Design review of a minibinder for a Telluria group protein-disulfide isomerase

The surface that the binder covers lies toward the C-terminal end of the target, a protein-disulfide isomerase from the Telluria group, and consists of helices beside a short stretch of strand. The binder is a helical protein of 80 residues. However plausible they seem, the structures and binding effects described here are computed, not measured.

Target sequence: MMAHPLQRWLGAVLLVLACLGAARAEQPSNLRGDPDAPVTILVFSAFACPYCAETRNTLEQVLAAYPGKVNLLFKHYPLGADSAAWLPHEAAAAAGEQGKFWEMHDALFGRQGQLGERGQIDSLARELGLDAARFDAALASRAGTARIRGDVAEANALKVQATPTFYIGGYKFEGAQSVSVLKTVIDHLLVPGPASRAQSLQDKLRDTQQRLTPAIERMQQARQH

Starting binder sequence: MEVSSEQFQAVLLRISILVKKYPRLKKKSPESASKVDYYQDKIEEVLDEIPEDEKAAKKMFKKLKKYASKLGKIYKEAAQ

Predicted structure:
């Protein structure tokens, strides 16, 4: 039985309205920590990357050191198209649809040598108490793919070339970072008053304008001779 | 075409105005703020060096004008 195009639109409208009612209450599944924290660590990460597994431990220590001050936003950056590289990212996204993104994230890093096999992914889903039918359907429909590809496109636009790569207050850090380095950056960003990213860029814009004006005028003078 | 110091001042001022709106944007739309972060990073890279000749100055001005336009679009879309 083929639905009339108008009836399909009505069905889509009702589905959207129901989702709007639910969506207002939910936090991003890929955000860990207090959503109102003044400092967000954005990390482009891959479940198959050993330095990313090391970074998870570093980030746990950092989050614990700054309760209510720092949160973490995960961005997918699988290191290839093969199953070992890609499937864990789909699994984390599928778990995120059931409110268990970070539980799956942590579990995937705990089994880093076993990530290419669907059976290992299914075992993790069962251990986390996920609804198996919903999880299987999400993987079969590739429901996470749009988010993963969107994150990869963002990473490419930002010229991310390795994992992990961090953005903290607009500062970019390539590769695994020590707790000490991250704390130094976070402490800088938490200084009260005009120490915000916006203020820092304002200062740089002002400094550059002051330096540019005489440089441009010298070029103009040199042309006249 | 030559690029004057006044043209640089105008584009830097436009960027400055947009950057001041960042805290309000981040509260309203974290996704839009992530896009702004990207272009703010690109602007910072451009600001790292003072051009040594007119060719480099033209290239710098074109980049700043492009990034200011991209920022303006993001803020406009996030507002309405």

Each round makes substitutions in the template, the best binder so far, and is judged against it. The starting design cannot be placed reliably on the target, so its residues have no assignable contacts.

Round 1 puts phenylalanine in place of Gln9 and glutamate in place of Ile15, both in the binder's first helix. Predicted binding is weaker, and neither is kept. Trading a hydrophobic side chain for a charge may be costly, but there is no dependable model of the complex to show it.

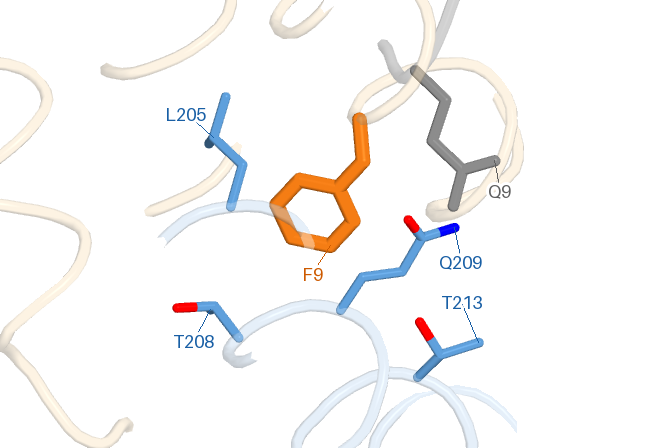
Phenylalanine in place of Gln9, with the old side chain gray, the new one orange, and target Leu205, Thr208, Gln209 and Thr213 blue. Dashes in these pictures mark polar contacts in a single prediction; the text counts only contacts that most of the models share.

Round 2 tries phenylalanine in place of both Tyr38, in the second helix, and Asp53, in a loop, removing a hydroxyl and a charge. The pair is expected to reduce affinity and is dropped. The binder's position remains uncertain, as does the cause.

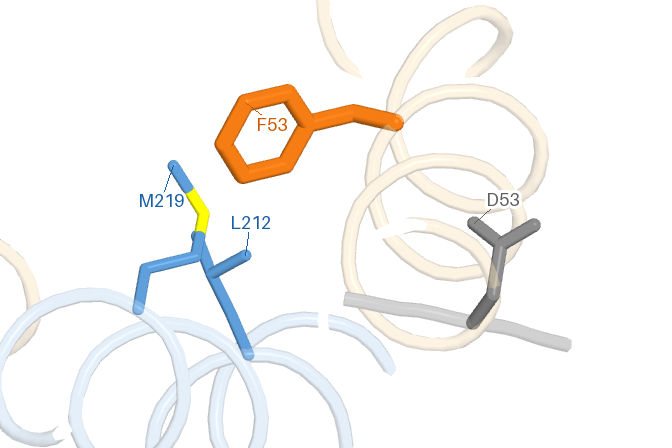
Phenylalanine in place of Asp53, with target Leu212 and Met219 and the old binder overlaid on the new pose.

In round 3, the second helix takes lysine in place of Ser34 and serine in place of Leu47. This is predicted to be deleterious, and the template stands. Losing leucine's nonpolar bulk could matter, though no reliable contacts support that guess.

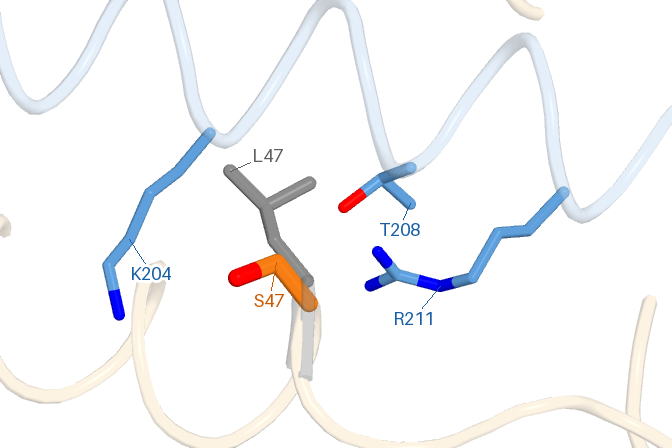
Serine in place of Leu47, with target Lys204, Thr208 and Arg211 and the old binder overlaid on the new pose.

Round 4 combines glutamine in place of Ser4, in the opening loop, with valine in place of Gln9. The substitutions are expected to hurt and are set aside. Valine's branched side chain suits helices poorly, which may contribute, but the interface is still undefined.

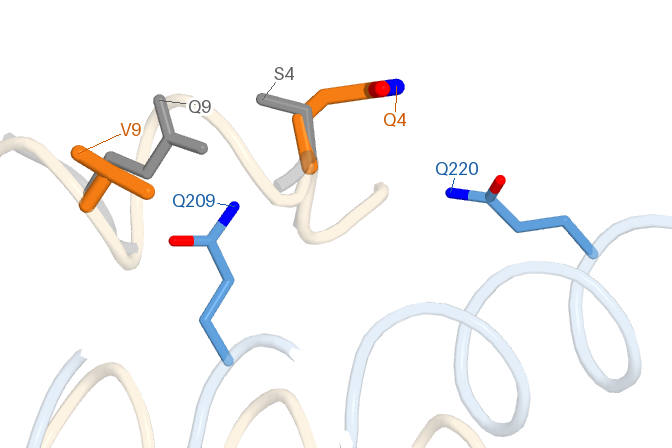
Valine in place of Gln9 and glutamine in place of Ser4, with target Gln209 and Gln220 and the old binder superimposed.

Round 5 brings leucine in place of Asp48, in the second helix, and asparagine in place of Ile50, in the following loop. Predicted binding is about the same, so the template is retained. Without a settled pose, two small effects cannot be told from two that cancel.

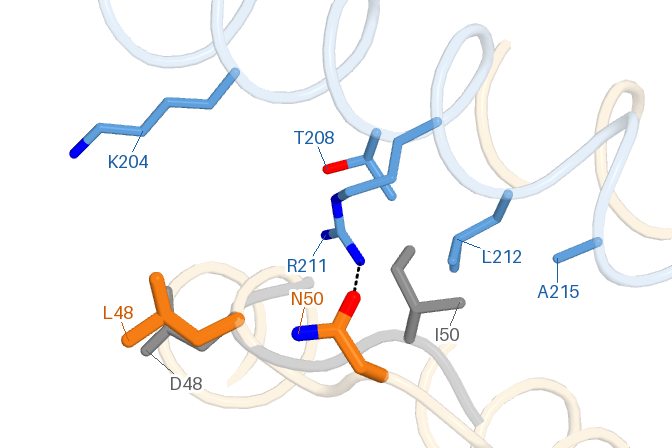
Asparagine in place of Ile50 and leucine in place of Asp48, with target Lys204, Thr208, Arg211 and Leu212.

Round 6 places glutamate at two helical sites, in place of Ser16 and of Asp48, adding one acid and lengthening another. The pair is predicted to be neutral and is not adopted. No trustworthy contacts emerge.

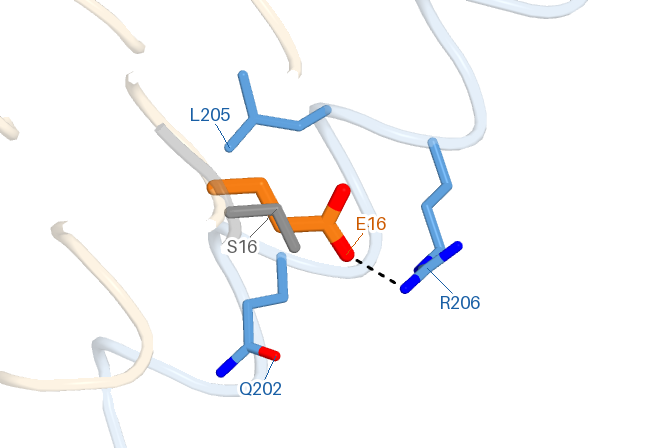
Glutamate in place of Ser16, with target Gln202, Leu205 and Arg206.

Serine in place of Val3, in the opening loop, and tyrosine in place of Glu44, in the second helix, make up round 7. They are expected to reduce affinity and are discarded. The model is too uncertain to say why.

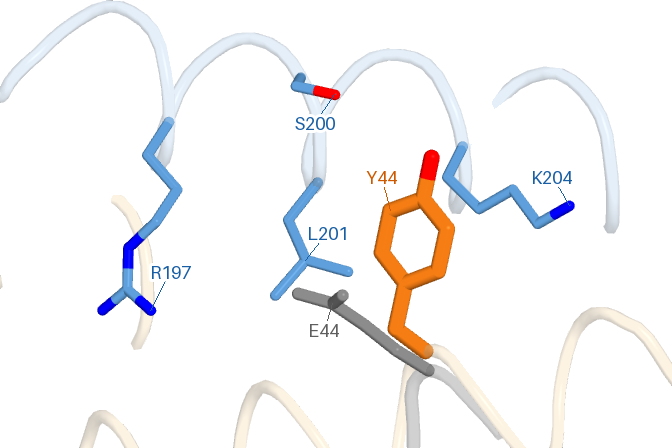
Tyrosine in place of Glu44, with target Arg197, Ser200, Leu201 and Lys204.

Round 8 introduces aspartate in place of Glu2, near the N-terminus, and lysine in place of Leu12, in the first helix. Predicted binding is weaker, leaving the template as it is. As in round 1, a charge replaces a hydrophobic residue on this helix, a possible cause that the unresolved interface cannot confirm.

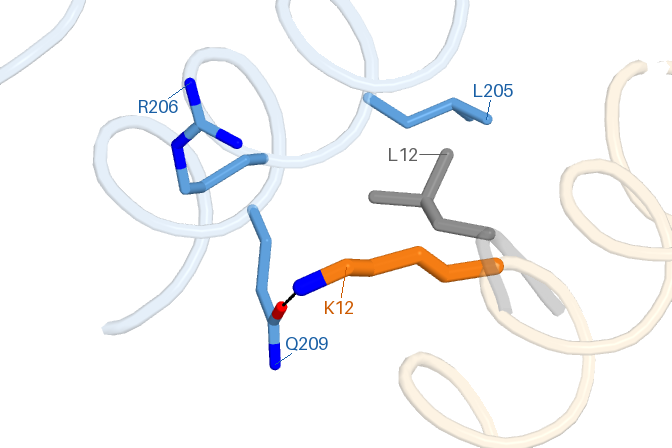
Lysine in place of Leu12, with target Leu205, Arg206 and Gln209 and the old binder superimposed.

Round 9 uses threonine in place of Gln9 and glutamine in place of Asp53. The combination is predicted to be deleterious, for no visible reason, and is dropped. Gln9 has always changed alongside another residue, so these losses cannot be pinned on it.

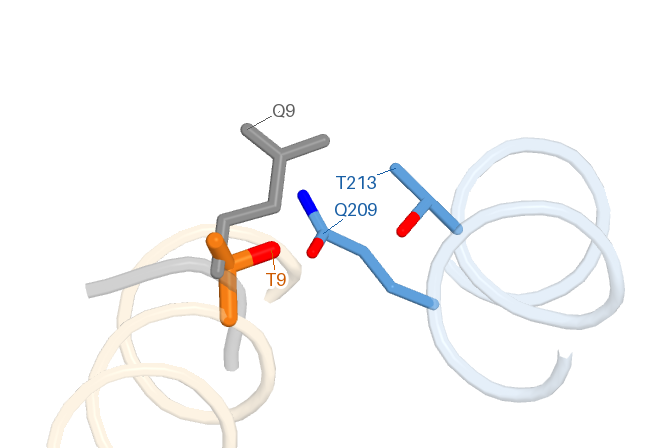
Threonine in place of Gln9, with target Gln209 and Thr213.

Round 10 removes two acids from the second helix, with alanine in place of Glu44 and serine in place of Asp48. Expected affinity hardly moves, and the template stays. Trimming negative charge here seems insufficient to settle the binder on the target.

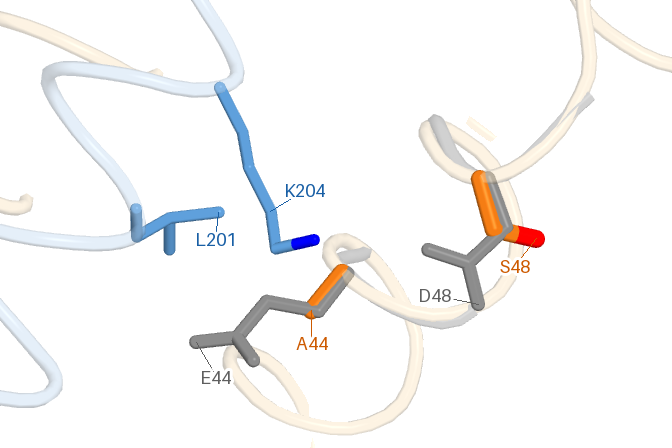
Alanine in place of Glu44 and serine in place of Asp48, with target Leu201 and Lys204 and the old binder superimposed.

Round 11 repeats alanine in place of Glu44, now with leucine in place of Ile50. This pair is predicted to be neutral, and the placement stays ambiguous. The starting design is still the template.

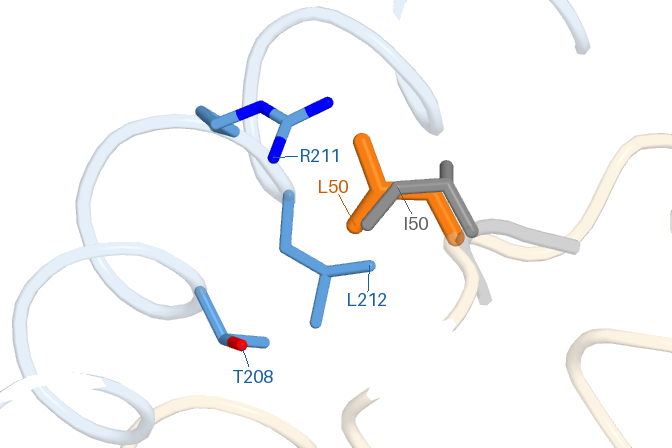
Leucine in place of Ile50, with target Thr208, Arg211 and Leu212 and the old binder superimposed.

Round 12 puts isoleucine in place of Asp41, in the second helix, and methionine in place of Glu54, in the third. Predicted binding is stronger, and this design becomes the template. The binder now takes a definite position, with its Ile41 against target Gly170, Tyr171 and Arg197 and its Met54 against target Met219. Nonpolar side chains are easier to bury than carboxylates, so these may anchor opposite ends of the site, although their contributions cannot be separated.

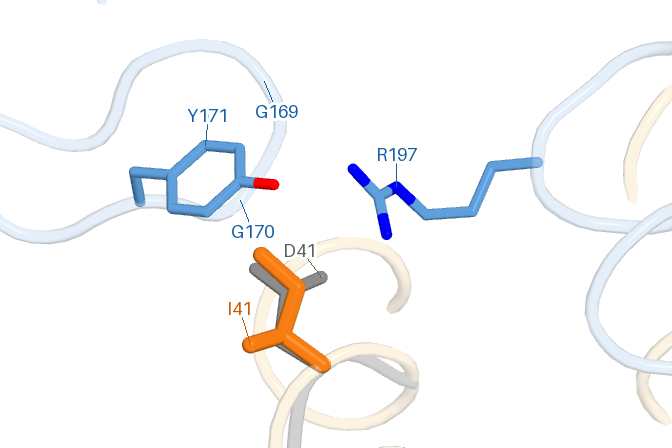
Isoleucine in place of Asp41, with target Gly169, Gly170, Tyr171 and Arg197 and the old binder superimposed.

Round 13 gives the second helix glutamate in place of Ser34 and histidine in place of Glu44. In the template, Ser34 only grazes target Thr40 and Leu42, while Glu44 forms a salt bridge with target Arg197 and a backbone hydrogen bond with target Lys204. The pair is expected to enhance affinity, and both are carried forward.

Glu34 makes a backbone hydrogen bond with target Tyr171. His44 keeps the bond to target Lys204 and rests against that residue, Thr184 and Leu201. Elsewhere, binder Tyr22 reaches target Pro194 and binder Pro23 meets target Ala195 and Ala198, while binder Tyr38 and Ile41 leave target Leu158 and Arg197, respectively. A closer fit along the target's helices plausibly outweighs the lost salt bridge.

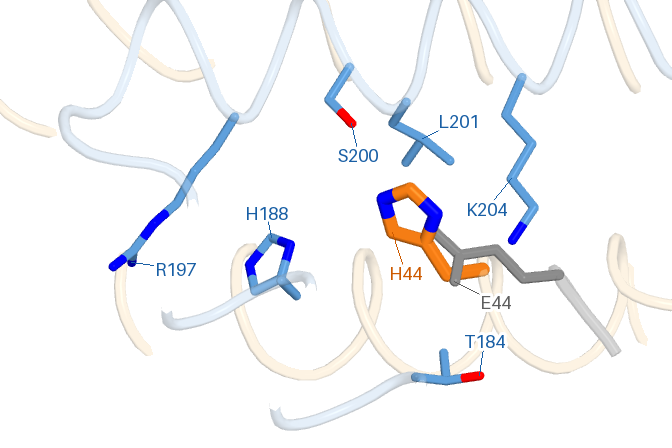
Histidine in place of Glu44, with target Thr184, His188, Arg197, Leu201 and Lys204.

Round 14 tests leucine in place of both Gln9 and His44. Gln9 lies against target Gln209 and hydrogen-bonds to target Thr213, and His44 has the contacts just described. Predicted binding is essentially unchanged, so the template keeps glutamine and histidine. Leu9 still touches target Gln209 and Leu44 meets target Thr184, His188 and Leu201, but neither retains its predecessor's hydrogen bond. Salt bridges from binder Asp37 to target Arg197 and binder Asp48 to target Lys204 also disappear. New contacts, including binder Ile41 with target Phe173, may roughly repay these polar losses.

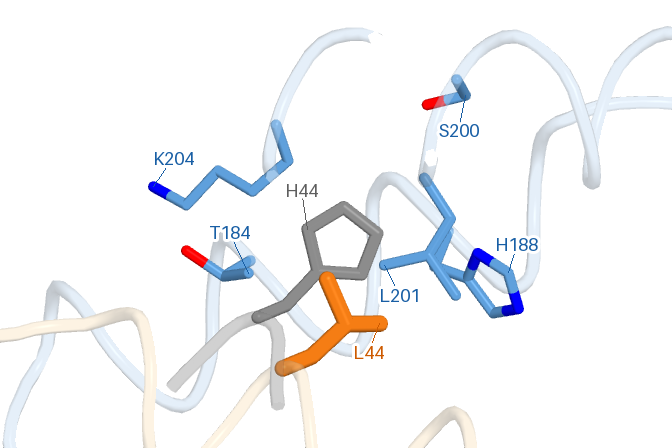
Leucine in place of His44, with target Thr184, His188, Leu201 and Lys204.

In round 15, the first helix receives lysine in place of Gln9 and proline in place of Lys26. The glutamine contacts target Gln209 and Thr213, and Lys26 leans on target Pro194. The substitutions are predicted to be beneficial and both enter the template. Lys9 stays against target Gln209 without the hydrogen bond to Thr213, and Pro26 stays against target Pro194. The contacts do not explain the gain, though proline might stiffen the end of the helix.

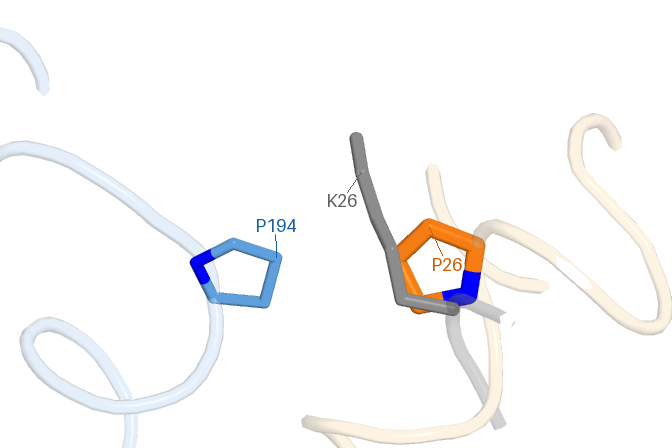
Proline in place of Lys26, with target Pro194.

Round 16 pairs alanine in place of Phe8, in the first helix, with leucine in place of Ile50. Phe8 covers target Leu212 and Ile216, and Ile50 sits against target Arg211 and Leu212. Predicted binding is far weaker, and both are rejected. Ala8 reaches only target Ile216, while Leu50 merely brushes target Thr208, Arg211 and Leu212. The binder shifts, and its Glu2, Ser5 and Lys9 lose their packing against target Arg223, Thr213 and Gln209. Uncovering the hydrophobic patch around target Leu212 is the likely cause. Leu50 belongs to a neutral pair in round 11, but that design has no defined interface, so Ala8 cannot take sole blame.

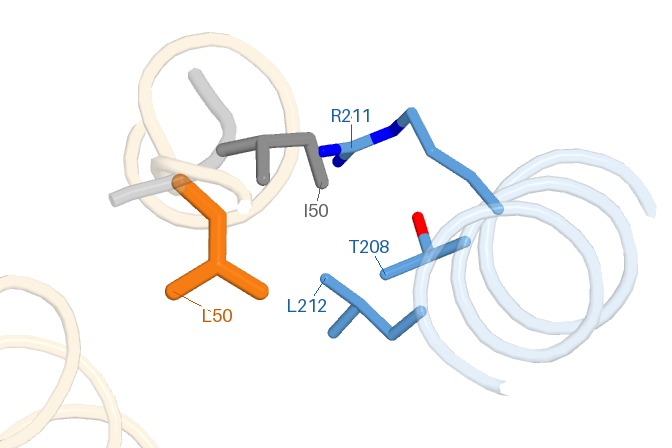
Leucine in place of Ile50, with target Thr208, Arg211 and Leu212 and the old binder superimposed.

Round 17 sets aspartate in place of Gln40 and tyrosine in place of Ile41, neighbours in the second helix. Gln40 touches target His188 and Leu201, and Ile41 by now sits among target Tyr171, Val185 and His188. The pair is expected to reduce affinity sharply and is not kept. Asp40 retains its partners and adds a hydrogen bond to target His188. Tyr41 leaves target Tyr171 and contacts Phe173, Thr184, Val185 and His188, while binder Asp37 trades packing on that histidine for a backbone hydrogen bond. These contacts alone do not account for so large a loss. Perhaps a charge beside target Leu201 is costly to bury, or the tyrosine ring fits poorly.

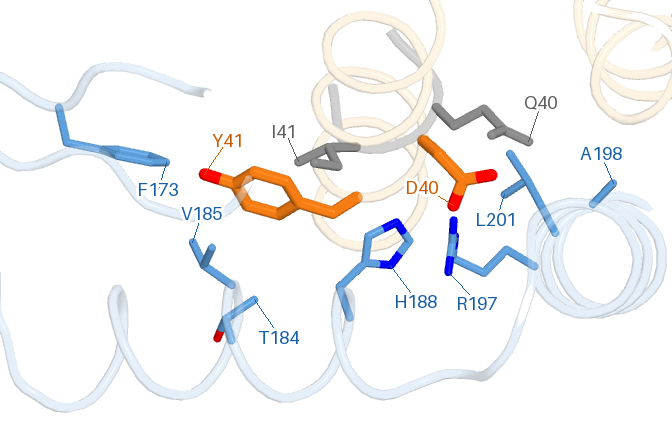
Tyrosine in place of Ile41 and aspartate in place of Gln40, with target Phe173, Thr184, Val185, His188 and Leu201.

Round 18 puts alanine in place of Ser5, in the first helix, and leucine in place of Glu45, in the second. Ser5 touches target Thr213 and Ile216, and Glu45 lies against target Val181 and Thr184. The substitutions are expected to help greatly, and both are adopted. Ala5 contacts only target Thr213, and Leu45 keeps the glutamate's partners. Binder Ile41 and His44 gain target Phe173 and His188, respectively, while binder Lys20 leaves target Gln202. Leucine probably suits the methyl groups of valine and threonine better than a carboxylate does, and alanine may steady its helix, but neither is tested alone.

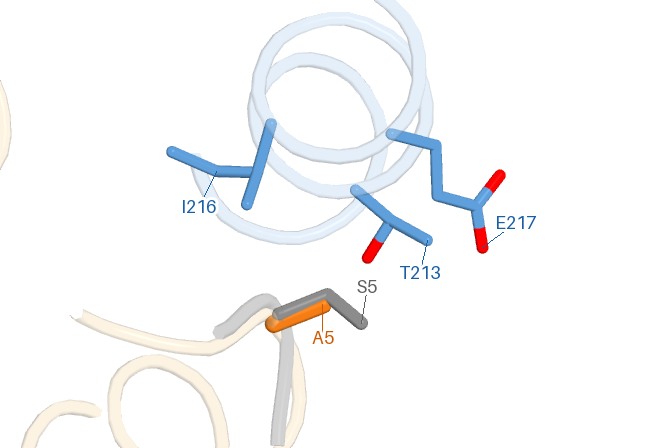
Alanine in place of Ser5, with target Thr213, Ile216 and Glu217.

The design from round 18 is the best overall, with a confidently modelled interface and far stronger predicted binding than the start. It carries Ala5, Lys9, Pro26, Glu34, Ile41, His44, Leu45 and Met54.

Final binder sequence: MEVSAEQFKAVLLRISILVKKYPRLPKKSPESAEKVDYYQIKIHLVLDEIPEDMKAAKKMFKKLKKYASKLGKIYKEAAQ

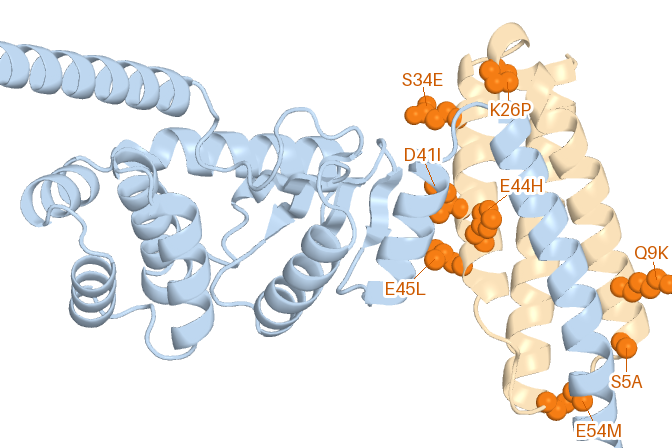
The whole final complex, with the target pale blue, the binder pale orange and side chains that differ from the start as orange spheres.

The predictions favor a binder with nonpolar side chains at both ends of the site. At one end, aliphatic residues suit binder position 41, facing target Tyr171, Phe173, Val185 and His188, and position 45, facing target Val181 and Thr184. At the other, binder Phe8, Ile50 and Met54 supply hydrophobic bulk over target Leu212, Ile216 and Met219. Between them, binder Ile15, Val19, Ile43 and Leu47 line target Leu201 and Leu205, and position 44 appears to accept histidine or leucine.

Polar residues complete the modelled interface. Binder Glu2, Asp37 and Asp48 pair with target Arg223, Arg197 and Lys204, respectively, and binder Ser16 and Glu34 hydrogen-bond to target Gln202 and Tyr171. Because every substitution comes paired with another, preferences at single positions remain inferences. Within that limit, the predictions favor keeping acids that meet basic partners, and they argue against charges at binder positions 12 and 15, acids at 40, 41 or 45, tyrosine at 41, and any thinning of the packing around target Leu212.